Sequence changes in a minibinder against a SnoaL-like domain-containing protein

The starting design was a 69-residue helical minibinder that met its target, a SnoaL-like domain-containing protein from saccharomyceta, with two helices and a C-terminal tail. All structures and outcomes here were computed, and none was measured in an experiment.

Target sequence: MADQAKIIEQLQKRLQILEDKNELQTLLNAYCTTADSKDWKGYADTYIEDGPIMTFESWGDIVGKEAILKAASVEAQFEGLQHTMTNMEFKVDGSDKATGTAYLWFCATPETAKPEIHYAFGGPYRFEFQRTAQGWRIAHMWMKKIWAQGTDTKKVFGGA

Starting binder: GPTEEELEDMAFNLFLAAVANEVTEDDLALARELAERYPDDQVIRTFIKPFFRIHDAYQRGEVPEGGAA

Predicted complex (target, then binder):
């Protein structure tokens, strides 16, 4: 039979897991909105301070916040950017580490006055997260492009 | 010699050329030189390693697809 102290402890654990999942969703929303608004410092700040990794399956690893910021900022060449993550799933156990998966729908439009001319693509994300003093942050982002539509007129995404 | 910022810019521009499938013989020579002369520079290693991976994939007739940040 659990006493009141044990019941409270169990409820606190469950609440922590729910709060962690909510914070991770908020973090991934910030990842998308900072990139879409071309706030590249804010985008880089969704990652941990020391040794974060951004991996594209065909390109390999880009290591470090400064390198990640630099690589991401090439997207500023497009007038319109839209990252959408769907099917977010998180594995959280109350510790300082978590993992997650999602799917990307992305579109980059060179000129938003001509929205029919764009490059779009998508595919699975995998994430490793760390709880820091400033909250949850991305330690490792892995992404694989599995479909694409249109033409990468700025030649910044690979694949023609 | 070049500053750290200049090294970062050179490595990043090589990376961009590889992504665009626009690597020249001079680019290949520079990438090899940077890898040899600055083996411990993390920004060089971060961009030069993908440079070779991406270029080699294009040379094999493959499409080295990246993603969105």
């Amino acid at each position: 039979m659990a006493d009141q102290a044990k019941i409270i402890e169990q409820l606190q654990k469950r609440l922590q897991i729910l709060e962690d999942k909510n914070e991770l969703q908020t973090l991934l929303n910030a990842y998308c909105t900072t990139a879409d608004s071309k706030d590249w410092k804010g985008y880089a700040d969704t990652y941990i301070e020391d040794g974060p990794i951004m991996t594209f399956e065909s390109w390999g690893d880009i290591v470090g916040k400064e390198a990640i910021l630099k690589a991401a900022s090439v997207e500023a060449q497009f007038e319109g950017l839209q990252h959408t993550m769907t099917n977010m799933e998180f594995k959280v156990d109350g510790s300082d580490k978590a993992t997650g998966t999602a799917y990307l729908w992305f579109c980059a439009t060179p000129e938003t006055a001509k929205p029919e001319i764009h490059y779009a693509f998508g595919g699975p994300y995998r994430f490793e997260f760390q709880r820091t003093a400033q909250g949850w942050r991305i330690a490792h982002m892995w992404m694989k492009k599995i479909w694409a539509q249109g033409t990468d007129t700025k030649k910044v995404f690979g694949g023609a | 010699g070049p500053t750290e910022e200049e090294l970062e810019d050179m490595a990043f521009n090589l990376f961009l050329a590889a992504v665009a499938n626009e690597v020249t013989e001079d680019d290949l020579a520079l990438a090899r030189e940077l890898a040899e002369r600055y083996p411990d520079d993390q920004v060089i290693r971060t961009f030069i390693k993908p440079f070779f991976r991406i270029h080699d994939a294009y040379q094999r007739g493959e499409v080295p697809e990246g993603g969105a940040a």

On the binder's first helix, F12 lay against the target's K70, A71 and V74, while F15 and V19 touched its W59. Binder D9 and E22 formed salt bridges with target K70 and K155. The third helix brought R53 and I54 to W59 as well, and set T46 and F47 against target I62 and A67. In the tail, A68 sat among the target's H83, F106 and F121, and the backbone of A69 hydrogen bonded to its Y31, Y43 and E75. Each mutant was compared with the parent sequence, meaning the best design up to that point.

1. With R53E in place, the binder was predicted to underperform the parent sequence. The arginine, on the third helix, had rested on target W59 and hydrogen bonded to the backbone of E57 and S58. Glutamate made no lasting contact, and the tail's A68 and A69 lost touch with target F106 and Y43. A negative charge probably suited this spot poorly, given the target's nearby E57 and D61.

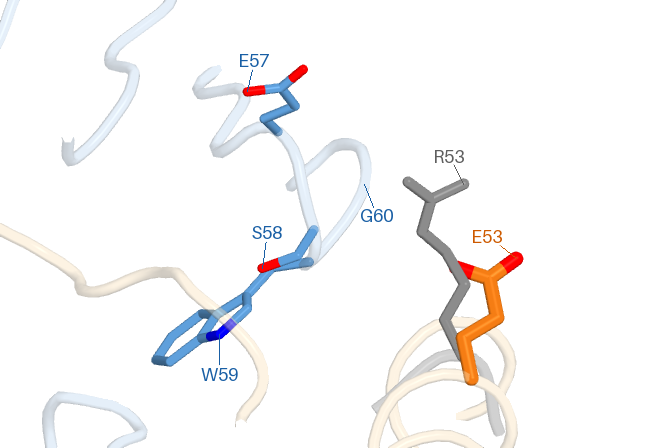
R53E beside target E57, S58, W59 and G60, with the old side chain in gray, the new one in orange and the target's residues in blue. Dashes in these pictures mark polar contacts in a single prediction; some don't hold up in repeat predictions, and the text doesn't count them.

2. The pair I54Y and A68M was a predicted loss for binding. Binder I54 had touched target W59, and A68 had nestled among H83, F106 and F121, but the mutant could not be placed reliably on the target. Both replacements were larger, so crowding was plausible at either site.

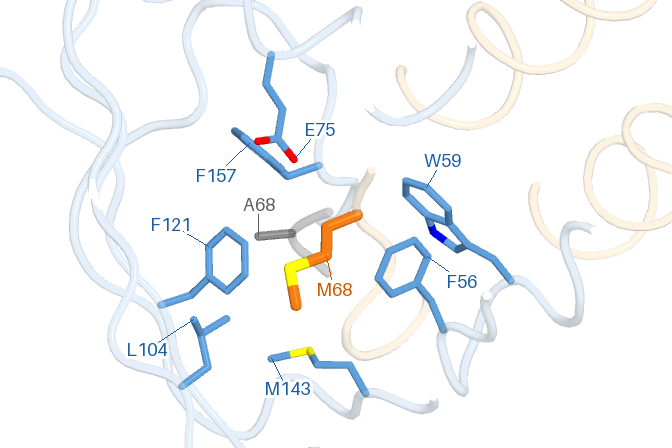
A68M, with the mutant laid onto the earlier design's pose, among target F56, W59, E75, L104, F121, M143 and F157.

3. The binder was altered by R53Q, and its modelled grip stayed about as it was. Glutamine only grazed target S58, W59 and G60, without the arginine's hydrogen bonds. Those bonds therefore looked dispensable, which suggested that the trouble with glutamate had been its charge. The parent sequence kept R53.

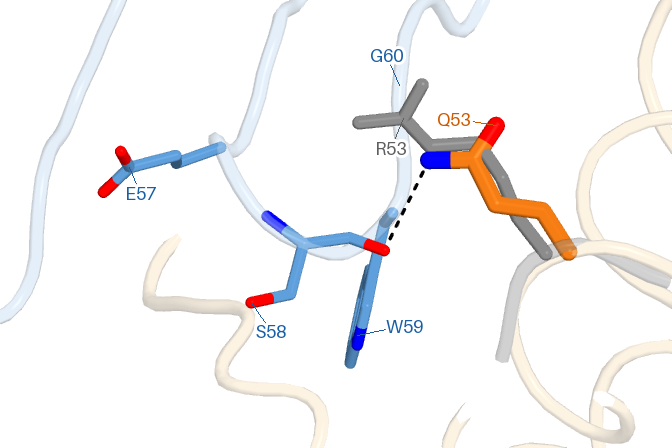
R53Q next to target E57, S58, W59 and G60.

4. Predicted binding after I54R deteriorated sharply. Isoleucine had offered a compact nonpolar surface to the ring of target W59, whereas the arginine mutant had no dependable binding position. A long, charged side chain was probably a poor substitute for that close fit.

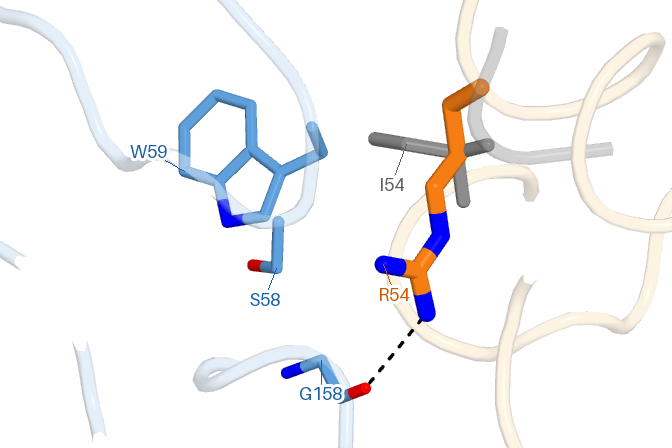
I54R near target S58, W59 and G158.

5. As for Y58N with A68L, this mutant was expected to bind more loosely than the parent sequence. Binder Y58, on the third helix, had hydrogen bonded to the backbone of target G159, and A68 had occupied the aromatic site around F121. The mutant's placement was uncertain. Asparagine may have been too short for that bond, or leucine too bulky for the tail's site, and the two effects could not be separated.

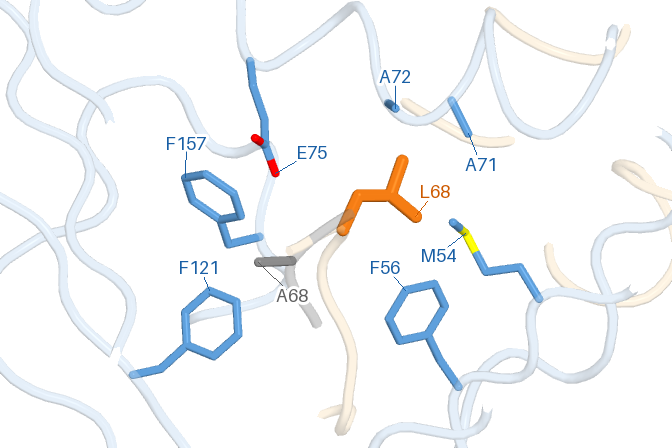
A68L among target M54, F56, A71, A72, E75, F121 and F157.

6. F12L, on the first helix, gave what was likely a far better binder than the parent sequence, according to the prediction. Phenylalanine had touched target K70, A71 and V74, while leucine kept only K70. Binder L16 now reached V74, and T46 lost contact with target I62. These contacts did not explain so large a gain, though a smaller side chain may have let the helix settle more comfortably against the target's helix. F12L was carried forward.

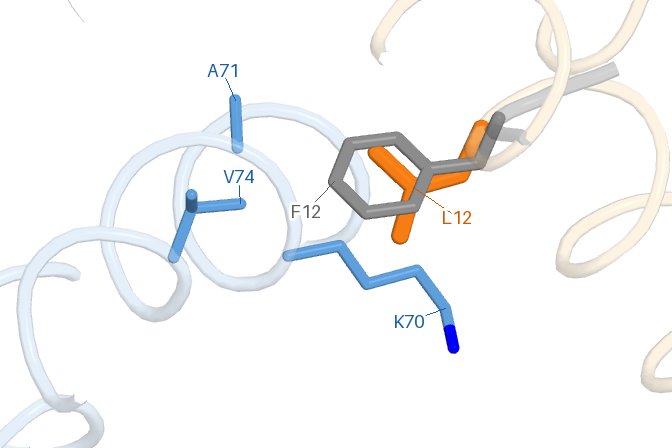
F12L facing target K70, A71 and V74.

7. With L16M and E65D in place, the binder outperformed the parent sequence in the prediction. On the first helix, methionine kept leucine's contact with target V74 and extended to V156, as suited a longer, flexible nonpolar side chain. In the tail, aspartate preserved the salt bridge that E65 had by then with target K145, along with the backbone hydrogen bond to S58. Binder L12 also picked up V74, while Q42 lost contact with target V63. Neither mutation was tested alone, and both entered the parent sequence.

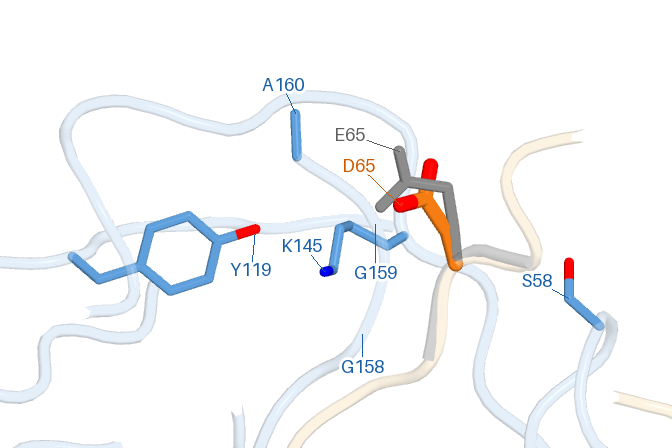
E65D with target S58, Y119, K145, G158, G159 and A160.

8. V19A was a large predicted loss for binding. Valine, on the first helix, had touched both W59 and V156 of the target, and with alanine no convincing complex emerged. The mutation likely removed nonpolar bulk that this parent sequence relied on around W59.

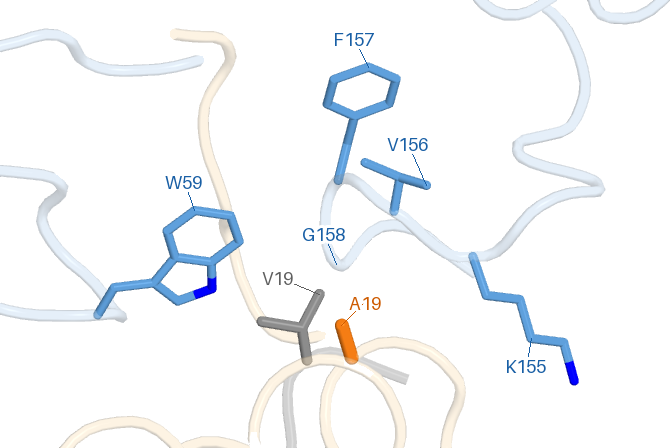
V19A near target W59, K155, V156, F157 and G158.

9. The binder was altered by V19I and A20F, and its computed grip was greatly loosened. Binder V19 had fitted against target W59 and V156, with A20 against K155, but the mutant found no reliable seat. Enlarging two neighbors at once may have held the helix away from the target loop, although neither could be blamed individually.

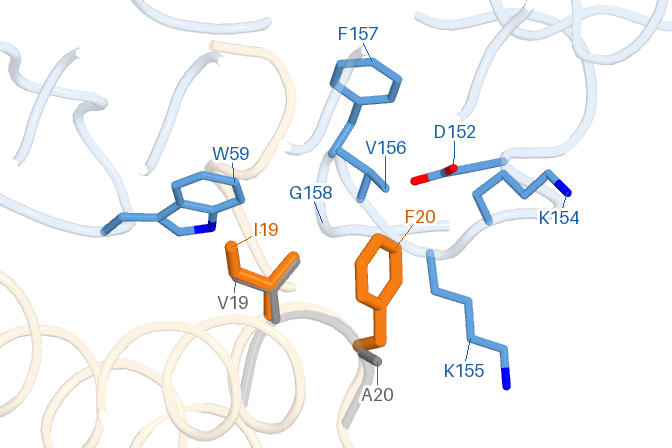
A20F and V19I, with the mutant laid onto the earlier design's pose, near target W59, D152, K154, K155, V156, F157 and G158.

10. Modelled binding after M16Q and I54M deteriorated markedly. Glutamine at binder position 16 kept target V74 but lost V156, and methionine at 54 still touched W59. Elsewhere, binder V43, F47 and R53 lost contact with target K70, I62 and W59, respectively. New contacts, including a salt bridge from binder E8 to K70, did not compensate. A polar amide between two valines could have been costly, as could giving up isoleucine's branched shape.

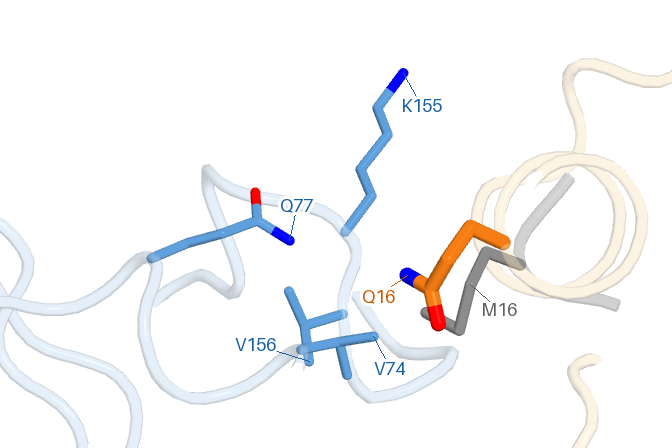
M16Q near target V74, Q77, K155 and V156.

11. Regarding T46Y, the mutant was predicted to bind much more loosely. In the parent sequence, this third-helix threonine hydrogen bonded to the backbone of target V63. Tyrosine touched V63 but made no such bond. A short side chain seemed necessary to place a hydroxyl at the edge of that target strand, and tyrosine's was likely too far out.

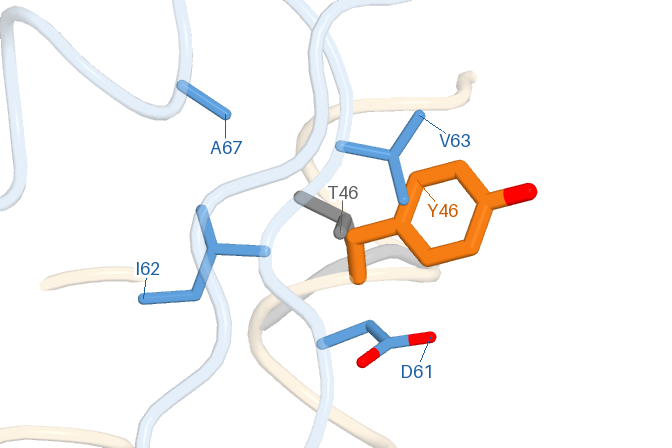
T46Y alongside target D61, I62, V63 and A67.

12. D65P with A68D was computed to be, in all likelihood, a far poorer binder than the parent sequence. Binder D65 had paired with target K145 and bonded through its backbone to S58, while A68 had touched H83, F106, F121 and F157. No trustworthy arrangement was found for the mutant. Proline removed a charge and constrained the tail, and aspartate introduced a charge into a largely aromatic site near target E75. Either could have dislodged the tail.

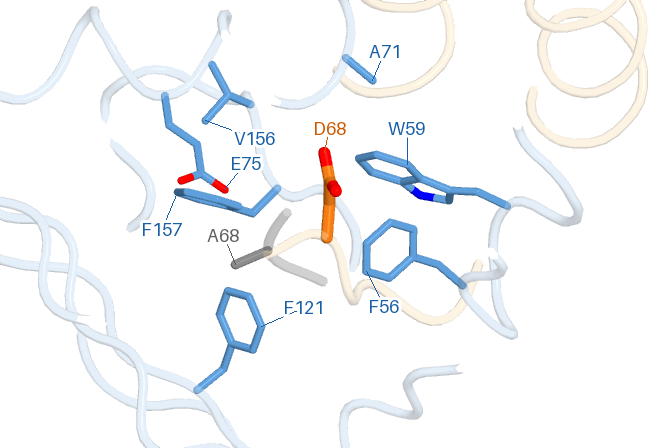
A68D among target F56, W59, A71, E75, F121, V156 and F157.

13. With I54F in place, the binder fell far short of the parent sequence in predicted binding. Phenylalanine still touched target W59, but binder F15 and F47 both lost I62, and R53 lost its hydrogen bond to the backbone of E57. Meanwhile binder Q42, V43 and T46 gained contacts with target V63, A67 and I62. The ring may have shifted the third helix. Together with the tyrosine, arginine and methionine mutants, this suggested that position 54 needed isoleucine's compact shape as well as its nonpolar character.

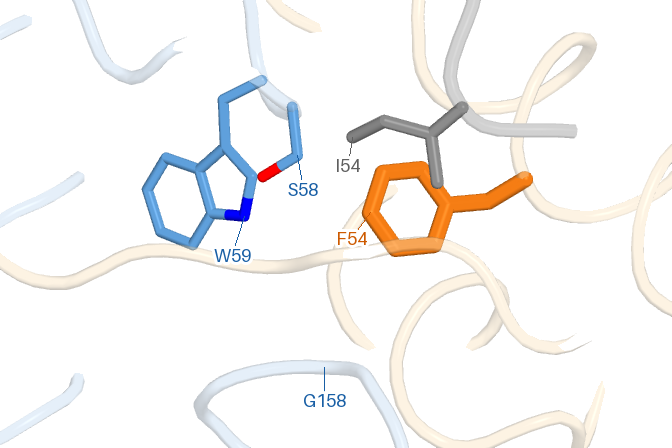
I54F beside target S58, W59 and G158.

14. V19A combined with D65E amounted to a heavy loss in predicted binding. Binder V19 had touched target W59 and V156, and D65 had paired with K145, but this mutant's position was unresolved. Glutamate had formed the same salt bridge earlier, and V19A alone had been similarly damaging, so the alanine was the likelier cause.

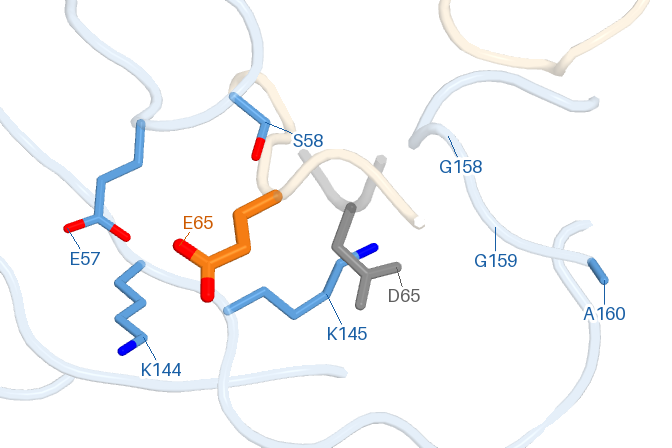
D65E with target E57, S58, K144, K145, G158, G159 and A160.

15. The binder was altered by V19A and P50L, and its predicted grip was tightened. Alanine kept target W59 but gave up V156. On the third helix, proline had only brushed W59 and D61, whereas leucine lay along W59, G60, D61 and I62. Binder R53 moved its hydrogen bonding from the backbone of target E57 and S58 to that of W59. Binder Q42 and V43 gained target V63 and A67, and F47 lost I62. Since V19A alone had fared badly in this same parent sequence, P50L accounted for the rescue. Leucine probably supplied the missing bulk near W59, and replacing proline may also have steadied the helix. P50L was not tried with valine at 19, so the alanine's own value remained unknown. Both mutations were kept.

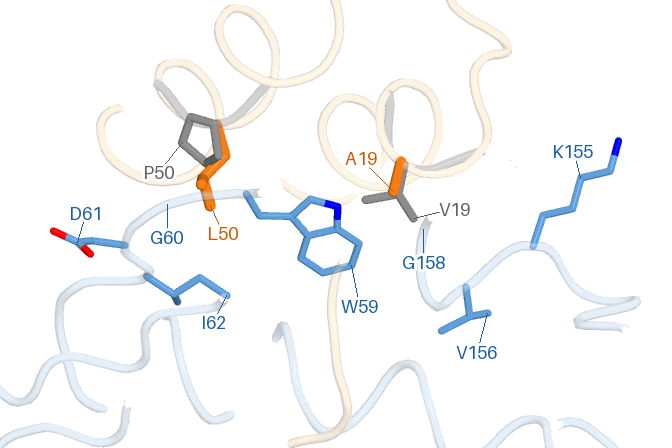
V19A and P50L around target W59, G60, D61, I62, K155, V156 and G158.

16. Computed binding after E8R and Q42L deteriorated. On the first helix, arginine replaced a like-charge approach to target E66 with a salt bridge, and also touched K70. On the third, leucine lost glutamine's contact with target V63 and its hydrogen bond to that residue's backbone. The lost bond may have outweighed the new charge pair, or arginine may have sat poorly beside positively charged K70. Neither mutation was tested separately.

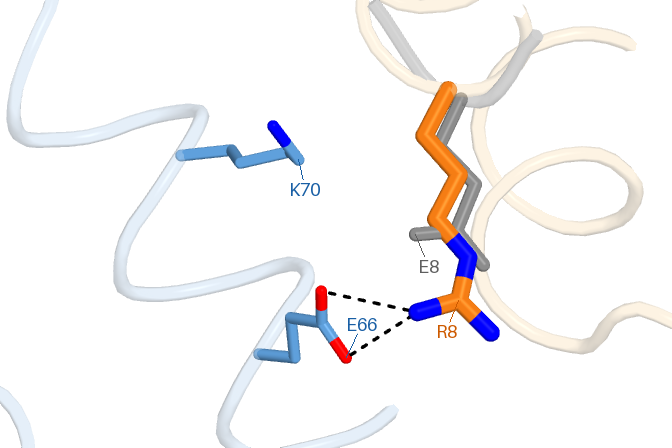
E8R near target E66 and K70.

The best design overall was mutant 15, which carried F12L, L16M, V19A, P50L and E65D. It was predicted to bind far better than the starting design, with a confidently modelled interface.

Final binder: GPTEEELEDMALNLFMAAAANEVTEDDLALARELAERYPDDQVIRTFIKLFFRIHDAYQRGEVPDGGAA

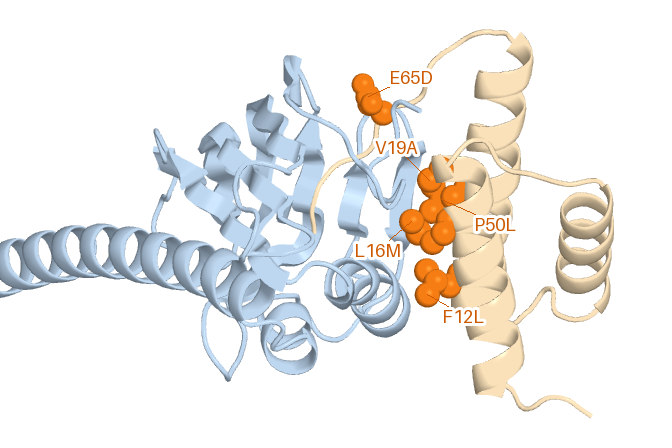
The whole final complex, with the target in pale blue, the binder in pale orange and the side chains that differ from the start as orange spheres.

For this target, the predictions favored a closely fitted nonpolar surface around its W59, supplied by binder F15, A19, L50 and I54. Position 54 did best as isoleucine, and alanine at 19 was tolerated only alongside leucine at 50. Against target K70 and V74, leucine was preferred to phenylalanine at binder position 12, and the best design had methionine at 16 spanning V74 and V156. Polar side chains at binder 42 and 46 bonded to the target's backbone at V63, and acidic ones at 9, 22 and 65 met its K70, K155 and K145. The tail ended in two alanines, with A68 in the aromatic site and A69 bonding through its backbone.

The predictions argued against glutamate at binder position 53, tyrosine at 46, and longer or aromatic side chains at 54. More tentatively, because these changes came only in pairs, they also disfavored bulk or charge at 68, enlarging 19 and 20 together, a polar residue at 16 and a nonpolar one at 42.